# Fitting a nanobody to a charged, helical site

How does a binder grip a surface where acidic and basic side chains lie beside hydrophobic ones? It has to cover the oily parts while giving each charge a partner or access to water. This mostly helical site on a type III secretion system chaperone from Thalassomonas poses that problem for a nanobody.

Target sequence: MMLTSSLNDLLATLCQRQGWQPITADERGYFKLRLDNIALTLFTQGDLLLMDSPVLELSKDVQQRWYQQNKVLQLMSVNPDLAQFSTYYCEQQEQLCLYNTLPSELLDIRDFEASLASFVDGIEWINNQLLN

Starting nanobody: QVQLQESGGGLVQAGGSLRLSCAASGSISSMKSMGWYRQAPGKQRELVAVIARSLTYYADSVKGRFTISRDNAKNTVYLQMDSLRPEDTAVYYCNAYRGGLSGGDYWGQGTQVTVSS

Backbone model:
């Protein structure tokens, strides 16, 4: 597991601080956790730590998919707190996902916990806007 | 800009309790981690407690005696301090921290807590 030792250490510290059972990577190097009922996937790619979560199941109808994608992009454009995040379309799971990329070197537990909170806030806000 | 104003400090006997409040002016939604630090005379400022959503952490010296909480609707973070000891005497500072690549700190001016034996 390439740079997963840094993510391993951050997650071990997080779990120790919260009294959670340890979180370990699956066979593909992905770590799964839930924060405030939001499912997160974390992994490393090179020197980067990535956080990933679905925000919307997309319609099977092509026109409705375009509408859904545009709506999420519009929401992200009007909220500056989301400026650091990106979206992508996972065709295999037919989901629109949000992700964040952080340099894993020098990332301490304080930055890690704040980044998790920021990401979950973003997903929760998008979900709340989509209910309206 | 975020400005932080502490209140609730004072003089209390050992074994007593105090509740500190930190009111934020401006939007604290961008401040993902908030917490309390303290500094006794001649010592370095040290972390007491931090909260980010449901994630909390306490310094070993206060664990079990202090409780941090946050009310986003009131833009306020609290520190409930129970079973106070003379070594808890310090200036307590509220901190707000924006995480990620552009992280930064905001600090209050501090509130004095004095615990008499």
């Amino acid at each position: 597991m390439m740079l997963t030792s840094s993510l391993n250490d951050l997650l071990a510290t997080l779990c120790q601080r919260q009294g959670w059972q340890p979180i370990t990577a699956d066979e593909r190097g992905y770590f799964k956790l839930r924060l405030d009922n939001i499912a997160l996937t974390l992994f490393t790619q090179g020197d980067l730590l990535l956080m990933d979560s679905p925000v919307l199941e997309l319609s099977k109808d092509v026109q409705q998919r375009w509408y859904q994608q545009n709506k999420v992009l519009q929401l992200m454009s009007v909220n500056p707190d989301l400026a650091q995040f990106s979206t992508y379309y996972c065709e295999q799971q037919e989901q629109l996902c949000l992700y964040n990329t952080l340099p894993s070197e020098l990332l301490d537990i304080r930055d890690f916990e704040a980044s998790l909170a920021s990401f979950v806030d973003g997903i929760e806000w998008i979900n709340n806007q989509l209910l309206n | 800009q975020v400005q932080l104003q502490e209140s609730g400090g004072g003089l209390v006997q050992a074994g007593g309790s105090l509740r500190l409040s930190c009111a934020a002016s401006g939007s604290i939604s961008s401040m993902k981690s908030m917490g309390w630090y303290r500094q006794a005379p001649g010592k370095q400022r040290e972390l007491v407690a931090v909260i980010a959503r449901s994630l909390t952490y306490y310094a070993d010296s206060v664990k079990g005696r202090f409780t941090i909480s946050r009310d986003n609707a009131k833009n306020t973070v609290y520190l409930q301090m129970d079973s106070l000891r003379p070594e808890d005497t310090a200036v307590y500072y509220c901190n707000a921290y924006r995480g990620g690549l552009s992280g930064g700190d905001y600090w209050g001016q501090g509130t004095q807590v004095t615990v008499s034996s």

Every structure and effect on binding here is computed by a predictive model, not measured. Residues are numbered sequentially along each chain, without an antibody numbering scheme, and all replacements are in the binder.

## 1. Positions 57 and 97

Q: Tyr57 in CDR2 rests on target Arg17, while Tyr97 in CDR3 lies against target Arg110 and Ala114 and hydrogen-bonds to Asp111. How would isoleucine in place of Tyr57 and arginine in place of Tyr97 change engagement?

A: Predicted engagement weakens greatly. No reliable binding arrangement emerges, so contacts cannot show which replacement is responsible.

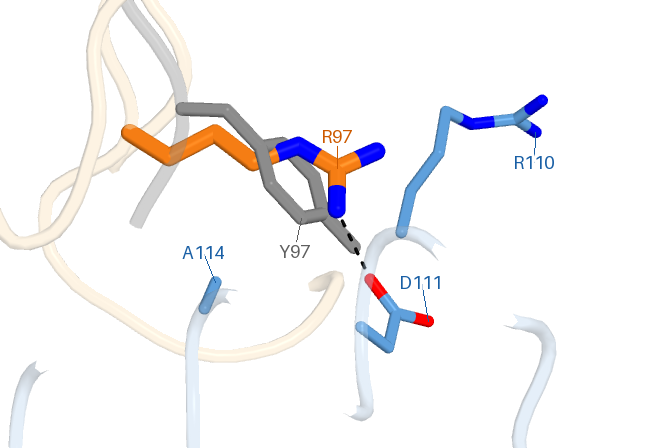
Arginine (orange) in place of Tyr97 (gray), with target Arg110, Asp111 and Ala114 (blue). The close-ups each come from a single predicted structure, whose polar contacts are dashed; the text goes by what most predictions agree on, which may be fewer bonds.

## 2. Positions 29 and 97

Q: Ser29 in CDR1 grazes target Asp81, and Tyr97 still meets target Arg110, Asp111 and Ala114. Would proline in place of Ser29 and alanine in place of Tyr97 make the binder better?

A: Probably, yes, and both replacements carry forward. Pro29 remains peripheral, and Ala97 only brushes target Arg110. That arginine trades its salt bridge with binder Asp105 for contacts with binder Ser33 and Val50, while binder Gly100 gains a backbone hydrogen bond to target Ser115. Removing the ring may let the surfaces settle together, though proline could contribute.

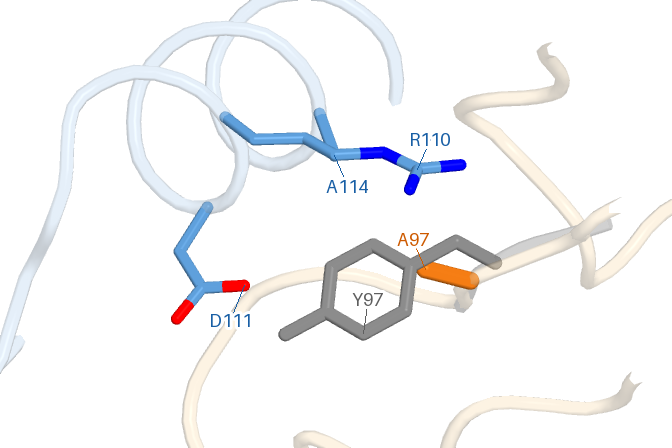
Alanine in place of Tyr97, with target Arg110, Asp111 and Ala114.

## 3. Positions 33 and 95

Q: Ser33 in CDR1 and Asn95 in CDR3 hydrogen-bond to target Arg110, and Ser33 also touches target Ala114. What's the verdict on glutamate in place of Ser33 and leucine in place of Asn95?

A: Unfavourable, with weaker predicted binding. Glu33 forms a salt bridge with target Arg110, but Leu95 hardly reaches it, and binder Lys32, Val50 and Gly100 lose contacts. The charge pair apparently cannot repay those losses.

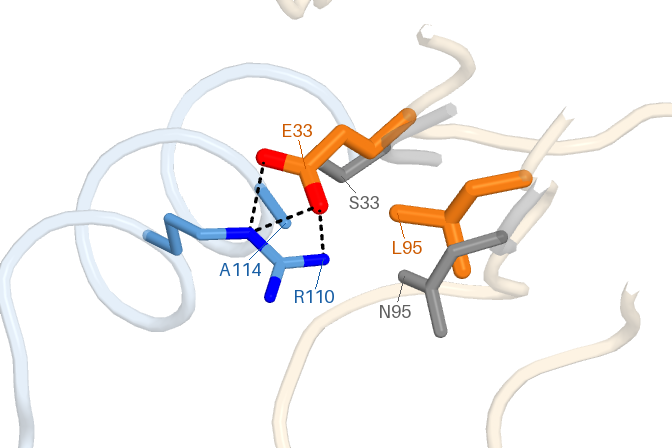
Glutamate in place of Ser33 and leucine in place of Asn95, with target Arg110 and Ala114.

## 4. Positions 35 and 100

Q: Gly35 in CDR1 skims target Arg110, and Gly100 in CDR3 makes a backbone hydrogen bond to target Ser115. What is the binding consequence of serine in place of Gly35 and arginine in place of Gly100?

A: Reduced binding is predicted. Ser35 adds little, and Arg100 merely grazes target Leu102. Losing the backbone bond may matter, as may target Arg110 exchanging contacts with binder Ser33 and Val50 for binder Asp105.

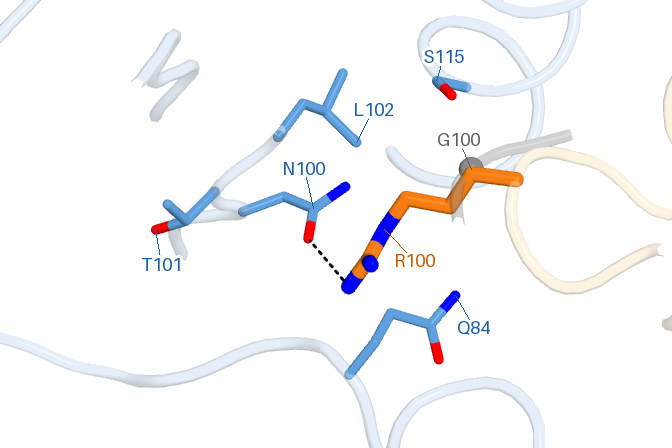
Arginine in place of Gly100, with target Gln84, Leu102 and Ser115.

## 5. Positions 33 and 57

Q: Ser33 meets target Arg110 and Ala114, and Tyr57 leans on target Arg17. Would glycine in place of Ser33 and isoleucine in place of Tyr57 help or hurt?

A: Hurt, and badly, in the prediction. The binder cannot be placed with confidence, perhaps because it gives up a hydrogen-bonding side chain and an aromatic face together.

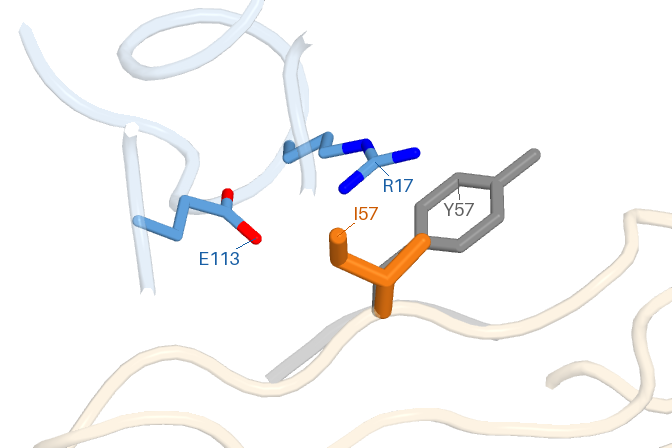
Isoleucine in place of Tyr57, laid onto the earlier design's pose, with target Arg17 and Glu113.

## 6. Positions 50 and 53

Q: In CDR2, Val50 touches target Arg110, while Arg53 lies across target Ala117 and Val120 and forms salt bridges with Asp36, Asp121 and Glu124. Does tyrosine in place of both Val50 and Arg53 outperform the best design so far?

A: No, it is predicted to underperform severely, with no dependable pose. Removing the acidic cluster's positive partner is a plausible cause, as is crowding at position 50.

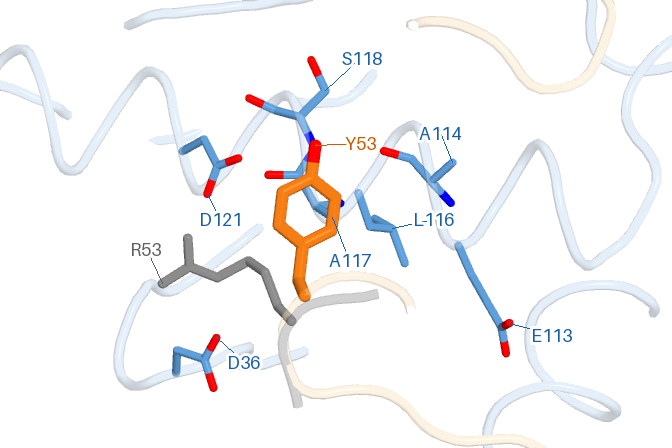
Tyrosine in place of Arg53, laid onto the earlier design's pose, with target Asp36, Ala117 and Asp121.

## 7. Positions 97 and 101

Q: In CDR3, Ala97 scarcely reaches target Arg110, and Leu101 rests on target Pro103. How would isoleucine in place of Ala97 and glycine in place of Leu101 change engagement?

A: Modelled engagement strengthens, and both replacements are kept. Ile97 fits against target Arg110 and Ala114, while Gly101 just brushes target Ser115. Target Arg110 regains binder Asp105 at the expense of contacts with binder Ser33 and Val50. Isoleucine may fill space that alanine leaves empty, but glycine's share is not isolated.

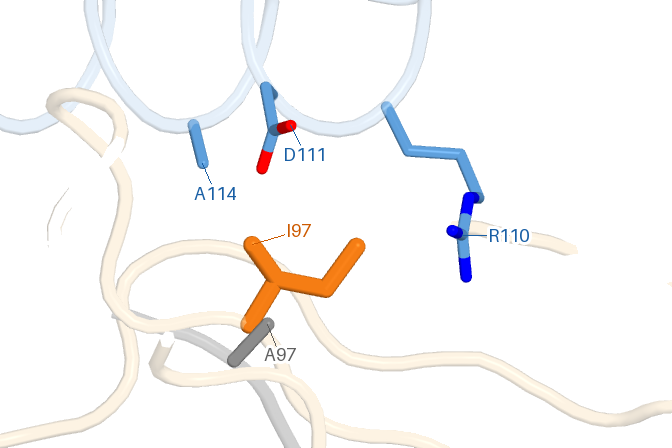
Isoleucine in place of Ala97, with target Arg110, Asp111 and Ala114.

## 8. Positions 52 and 53

Q: Ala52 in CDR2 sits against target Glu113, and Arg53 pairs with the target's acidic cluster. Would threonine in place of Ala52 and tyrosine in place of Arg53 make the binder better?

A: Probably not; it looks far worse, and no trustworthy complex appears. Both variants carrying Tyr53 behave this way, which suggests that the charge matters, although neither tests it alone.

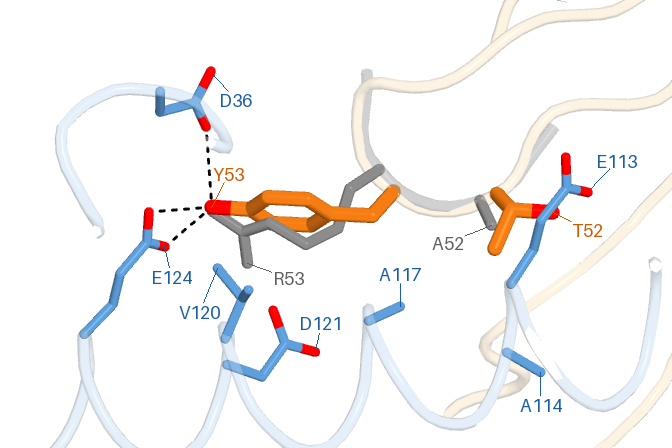
Threonine in place of Ala52 and tyrosine in place of Arg53, with target Asp36, Glu113, Asp121 and Glu124.

## 9. Positions 55 and 98

Q: Leu55 in CDR2 nestles among target Leu14, Gln18, Trp20, Leu35 and Glu113, while Arg98 in CDR3 grazes target Ala114. What's the verdict on phenylalanine in place of Leu55 and serine in place of Arg98?

A: Unfavourable, with much weaker computed binding. Phe55 keeps those neighbours and adds target Leu116, while Ser98 makes no lasting contact. Binder Ser54 loses its hydrogen bond to target Asp36, and contacts elsewhere rearrange. The ring may be too large for the pocket, though serine could share the blame.

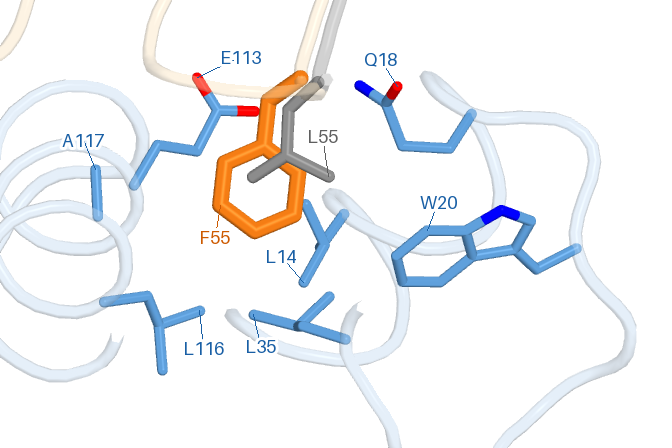
Phenylalanine in place of Leu55, with target Leu14, Trp20, Leu35 and Leu116.

## 10. Positions 52 and 57

Q: Ala52 touches target Glu113, and Tyr57 covers target Arg17. What follows for binding from arginine in place of Ala52 and aspartate in place of Tyr57?

A: Greatly reduced binding is expected. Arg52 forms a salt bridge with target Asp121, and Asp57 with target Arg17 and Arg110. However, the binder shifts, and its Lys32 and Ser33 lose packing on target Ala114. The new charge pairs seem to come at the cost of fit.

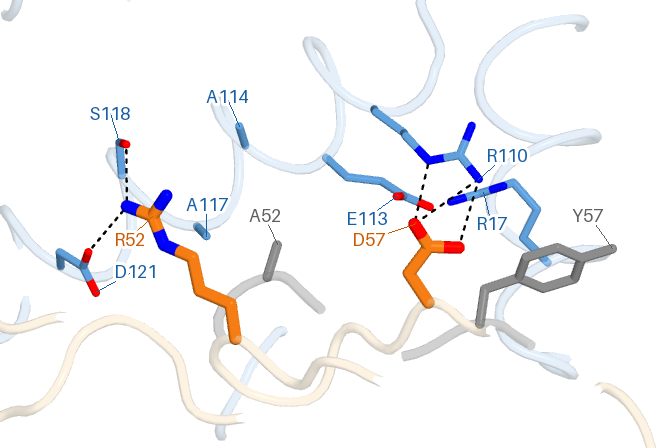
Arginine in place of Ala52 and aspartate in place of Tyr57, with target Arg17, Arg110, Glu113 and Asp121.

## 11. Position 50

Q: Val50 now only skims target Arg17 and Glu113. Would serine in place of Val50 help or hurt?

A: Help, the model predicts, and this lone replacement carries forward. Ser50 lies against target Arg110, which gains hydrogen bonds with binder Ser33 and framework Tyr37. Binder Asp105 loses its salt bridge and Gly100 its backbone bond. The smaller, polar side chain probably lets the target arginine settle among hydroxyl groups.

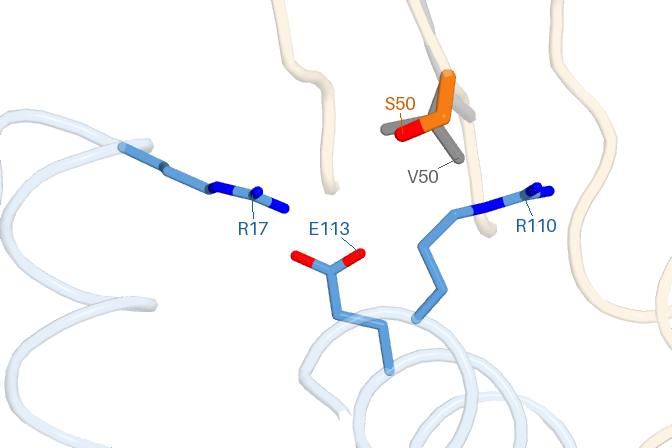
Serine in place of Val50, with target Arg17, Arg110 and Glu113.

## 12. Positions 53 and 54

Q: Arg53 pairs with target Asp36, Asp121 and Glu124, and its neighbour Ser54 hydrogen-bonds to target Asp36. Does a variant with lysine in place of Arg53 and asparagine in place of Ser54 outperform the best design so far?

A: No, it underperforms in predicted binding. Lys53 preserves the salt bridges and packing, but Asn54 loses the hydrogen bond. That loss may explain it, or lysine may hold the acids less well than arginine's broad guanidinium group.

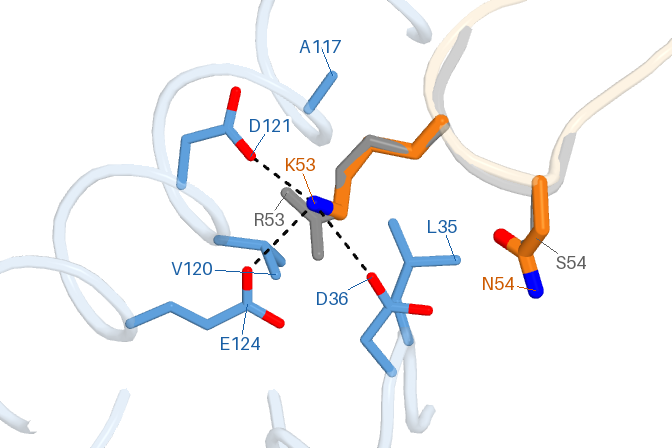
Lysine in place of Arg53 and asparagine in place of Ser54, with target Asp36, Asp121 and Glu124.

## 13. Positions 50 and 97

Q: Ser50 and Ile97 both contact target Arg110, and Ile97 also meets target Ala114. How would valine in place of Ser50 and tyrosine in place of Ile97 change engagement?

A: Restoring these starting residues sharply weakens predicted engagement. Tyr97 hydrogen-bonds to target Asp111, but Val50 only grazes target Arg17, and binder Ser33 and Tyr37 lose hydrogen bonds to target Arg110. The added bulk likely disturbs that arginine's seat.

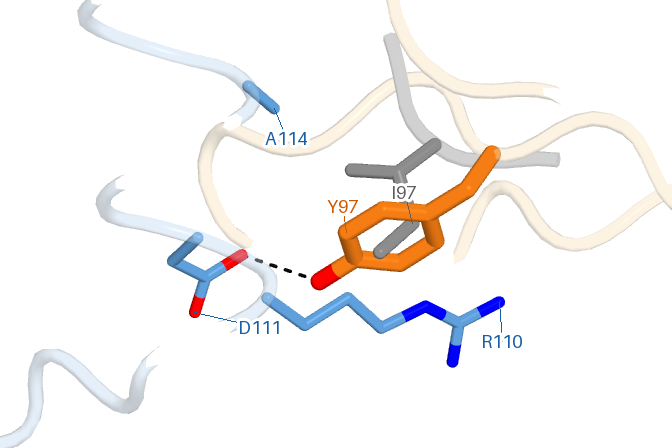
Tyrosine in place of Ile97, with target Arg110, Asp111 and Ala114.

## 14. Position 57

Q: Tyr57 still rests on target Arg17. Would isoleucine in place of Tyr57, by itself, make the binder better?

A: Probably not; it looks worse. Ile57 touches target Arg17 and adds Ile109 and Glu113, so the contacts alone do not explain the result. A flat aromatic ring may suit arginine's planar, charged end better than a branched chain does.

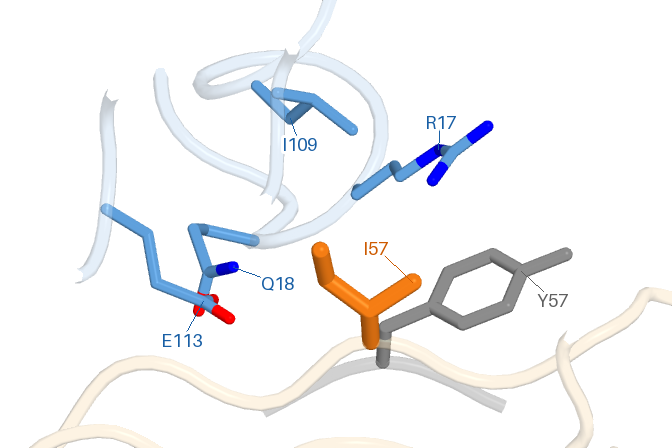
Isoleucine in place of Tyr57, with target Arg17, Ile109 and Glu113.

## 15. Positions 35 and 57

Q: Gly35 lightly contacts target Arg110, and Tyr57 lies on target Arg17. What's the verdict on aspartate in place of Gly35 and arginine in place of Tyr57?

A: Unfavourable, with far weaker modelled binding. Asp35 pairs with target Arg110, which loses a hydrogen bond to binder Ser33. Arg57 puts positive charge beside target Arg17, so repulsion probably contributes.

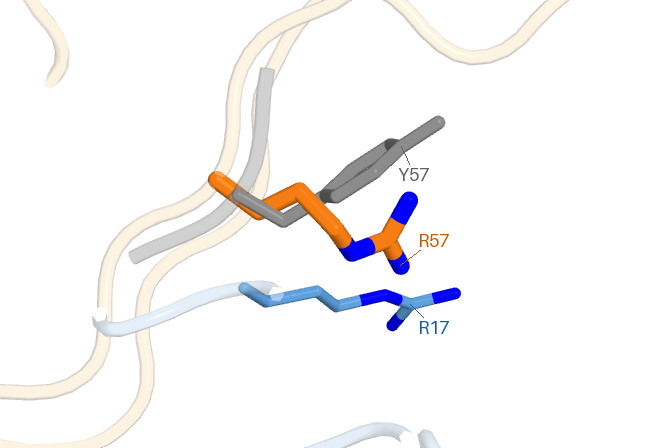
Arginine in place of Tyr57, with target Arg17.

## 16. Positions 98 and 100

Q: Arg98 has no persistent target contact, and Gly100 now just brushes target Gln84 and Ser118. What is the binding consequence of lysine in place of Arg98 and aspartate in place of Gly100?

A: Predicted binding is essentially unaltered, and neither is kept. Lys98 finds no steady partner and Asp100 only grazes target Gln84, so both positions appear peripheral in this design.

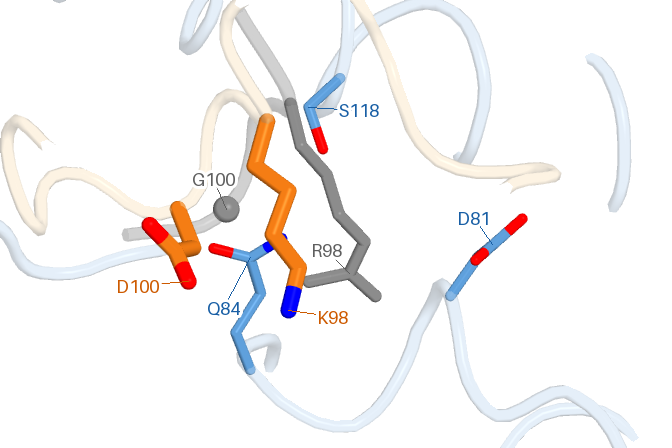
Lysine in place of Arg98 and aspartate in place of Gly100, with target Asp81, Gln84 and Ser118.

## 17. Positions 52 and 97

Q: Ala52 meets target Glu113, and Ile97 meets target Arg110 and Ala114. Would serine in place of Ala52 and arginine in place of Ile97 help or hurt?

A: Neither, really, in the prediction, so the best design so far stands. Ser52 keeps alanine's contact. Arg97 forms salt bridges with target Asp108 and Asp111 but lies against Arg110, so attraction and repulsion may roughly cancel.

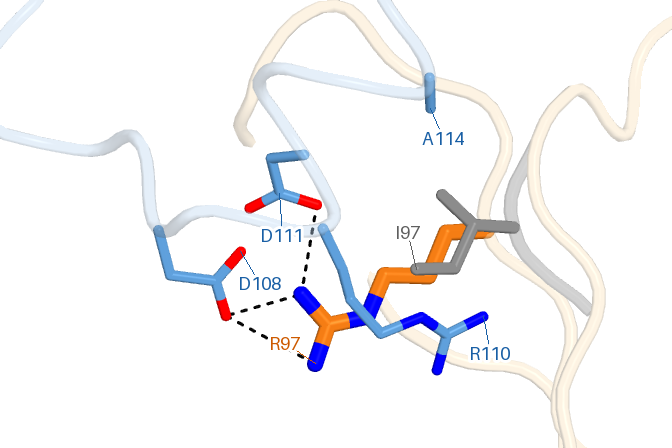
Arginine in place of Ile97, with target Asp108, Arg110, Asp111 and Ala114.

## 18. Positions 55 and 97

Q: Leu55 occupies the pocket around target Leu14, Trp20 and Leu35, and Ile97 contacts target Arg110 and Ala114. Does a variant with tyrosine in place of Leu55 and asparagine in place of Ile97 outperform the best design so far?

A: No, its computed binding falls far short. Tyr55 and Asn97 hydrogen-bond to target Asp36 and Asp111 respectively, but give up packing on target Leu14, Glu113 and Arg110. As with phenylalanine, a ring at position 55 may fit poorly, though its effect is not isolated.

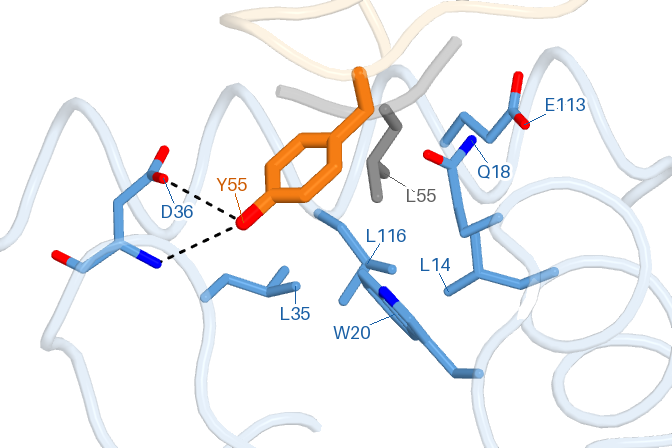
Tyrosine in place of Leu55, with target Leu14, Trp20, Leu35 and Asp36.

## What this target wants

The overall best design comes from trial 11 and carries Pro29, Ser50, Ile97 and Gly101. It is predicted to bind far better than the start, with a confidently modelled interface.

Final sequence: QVQLQESGGGLVQAGGSLRLSCAASGSIPSMKSMGWYRQAPGKQRELVASIARSLTYYADSVKGRFTISRDNAKNTVYLQMDSLRPEDTAVYYCNAIRGGGSGGDYWGQGTQVTVSS

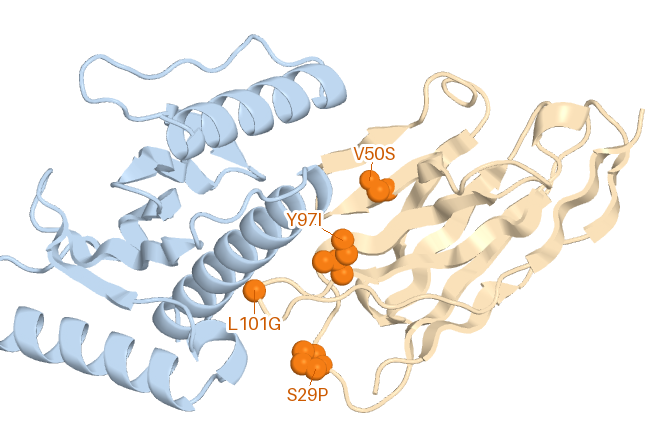
The final complex, with the target pale blue, the binder pale orange and side chains that differ from the start as orange spheres.

In CDR2, the predictions favour keeping Arg53 against target Asp36, Asp121 and Glu124, Ser54 bonded to target Asp36, Leu55 in the hydrophobic pocket and aromatic Tyr57 on target Arg17, with a small residue at position 52. Binder Lys32 pairs with target Asp121, and binder Thr56 makes a backbone hydrogen bond to target Gln18, though neither is varied.

Around target Arg110, they favour neutral hydrogen-bond partners at binder Ser33, Tyr37 and Asn95, a small polar Ser50, and packing from Ile97 and framework Leu47. Position 97 has some latitude, since arginine there, together with Ser52, fares about as well. Only the preferences for Ser50 and Tyr57 rest on single replacements.

The predictions argue against aromatic rings at binder positions 53, 55 and 97, against giving up the ring at 57, and against adding salt bridges at the expense of existing packing and hydrogen bonds.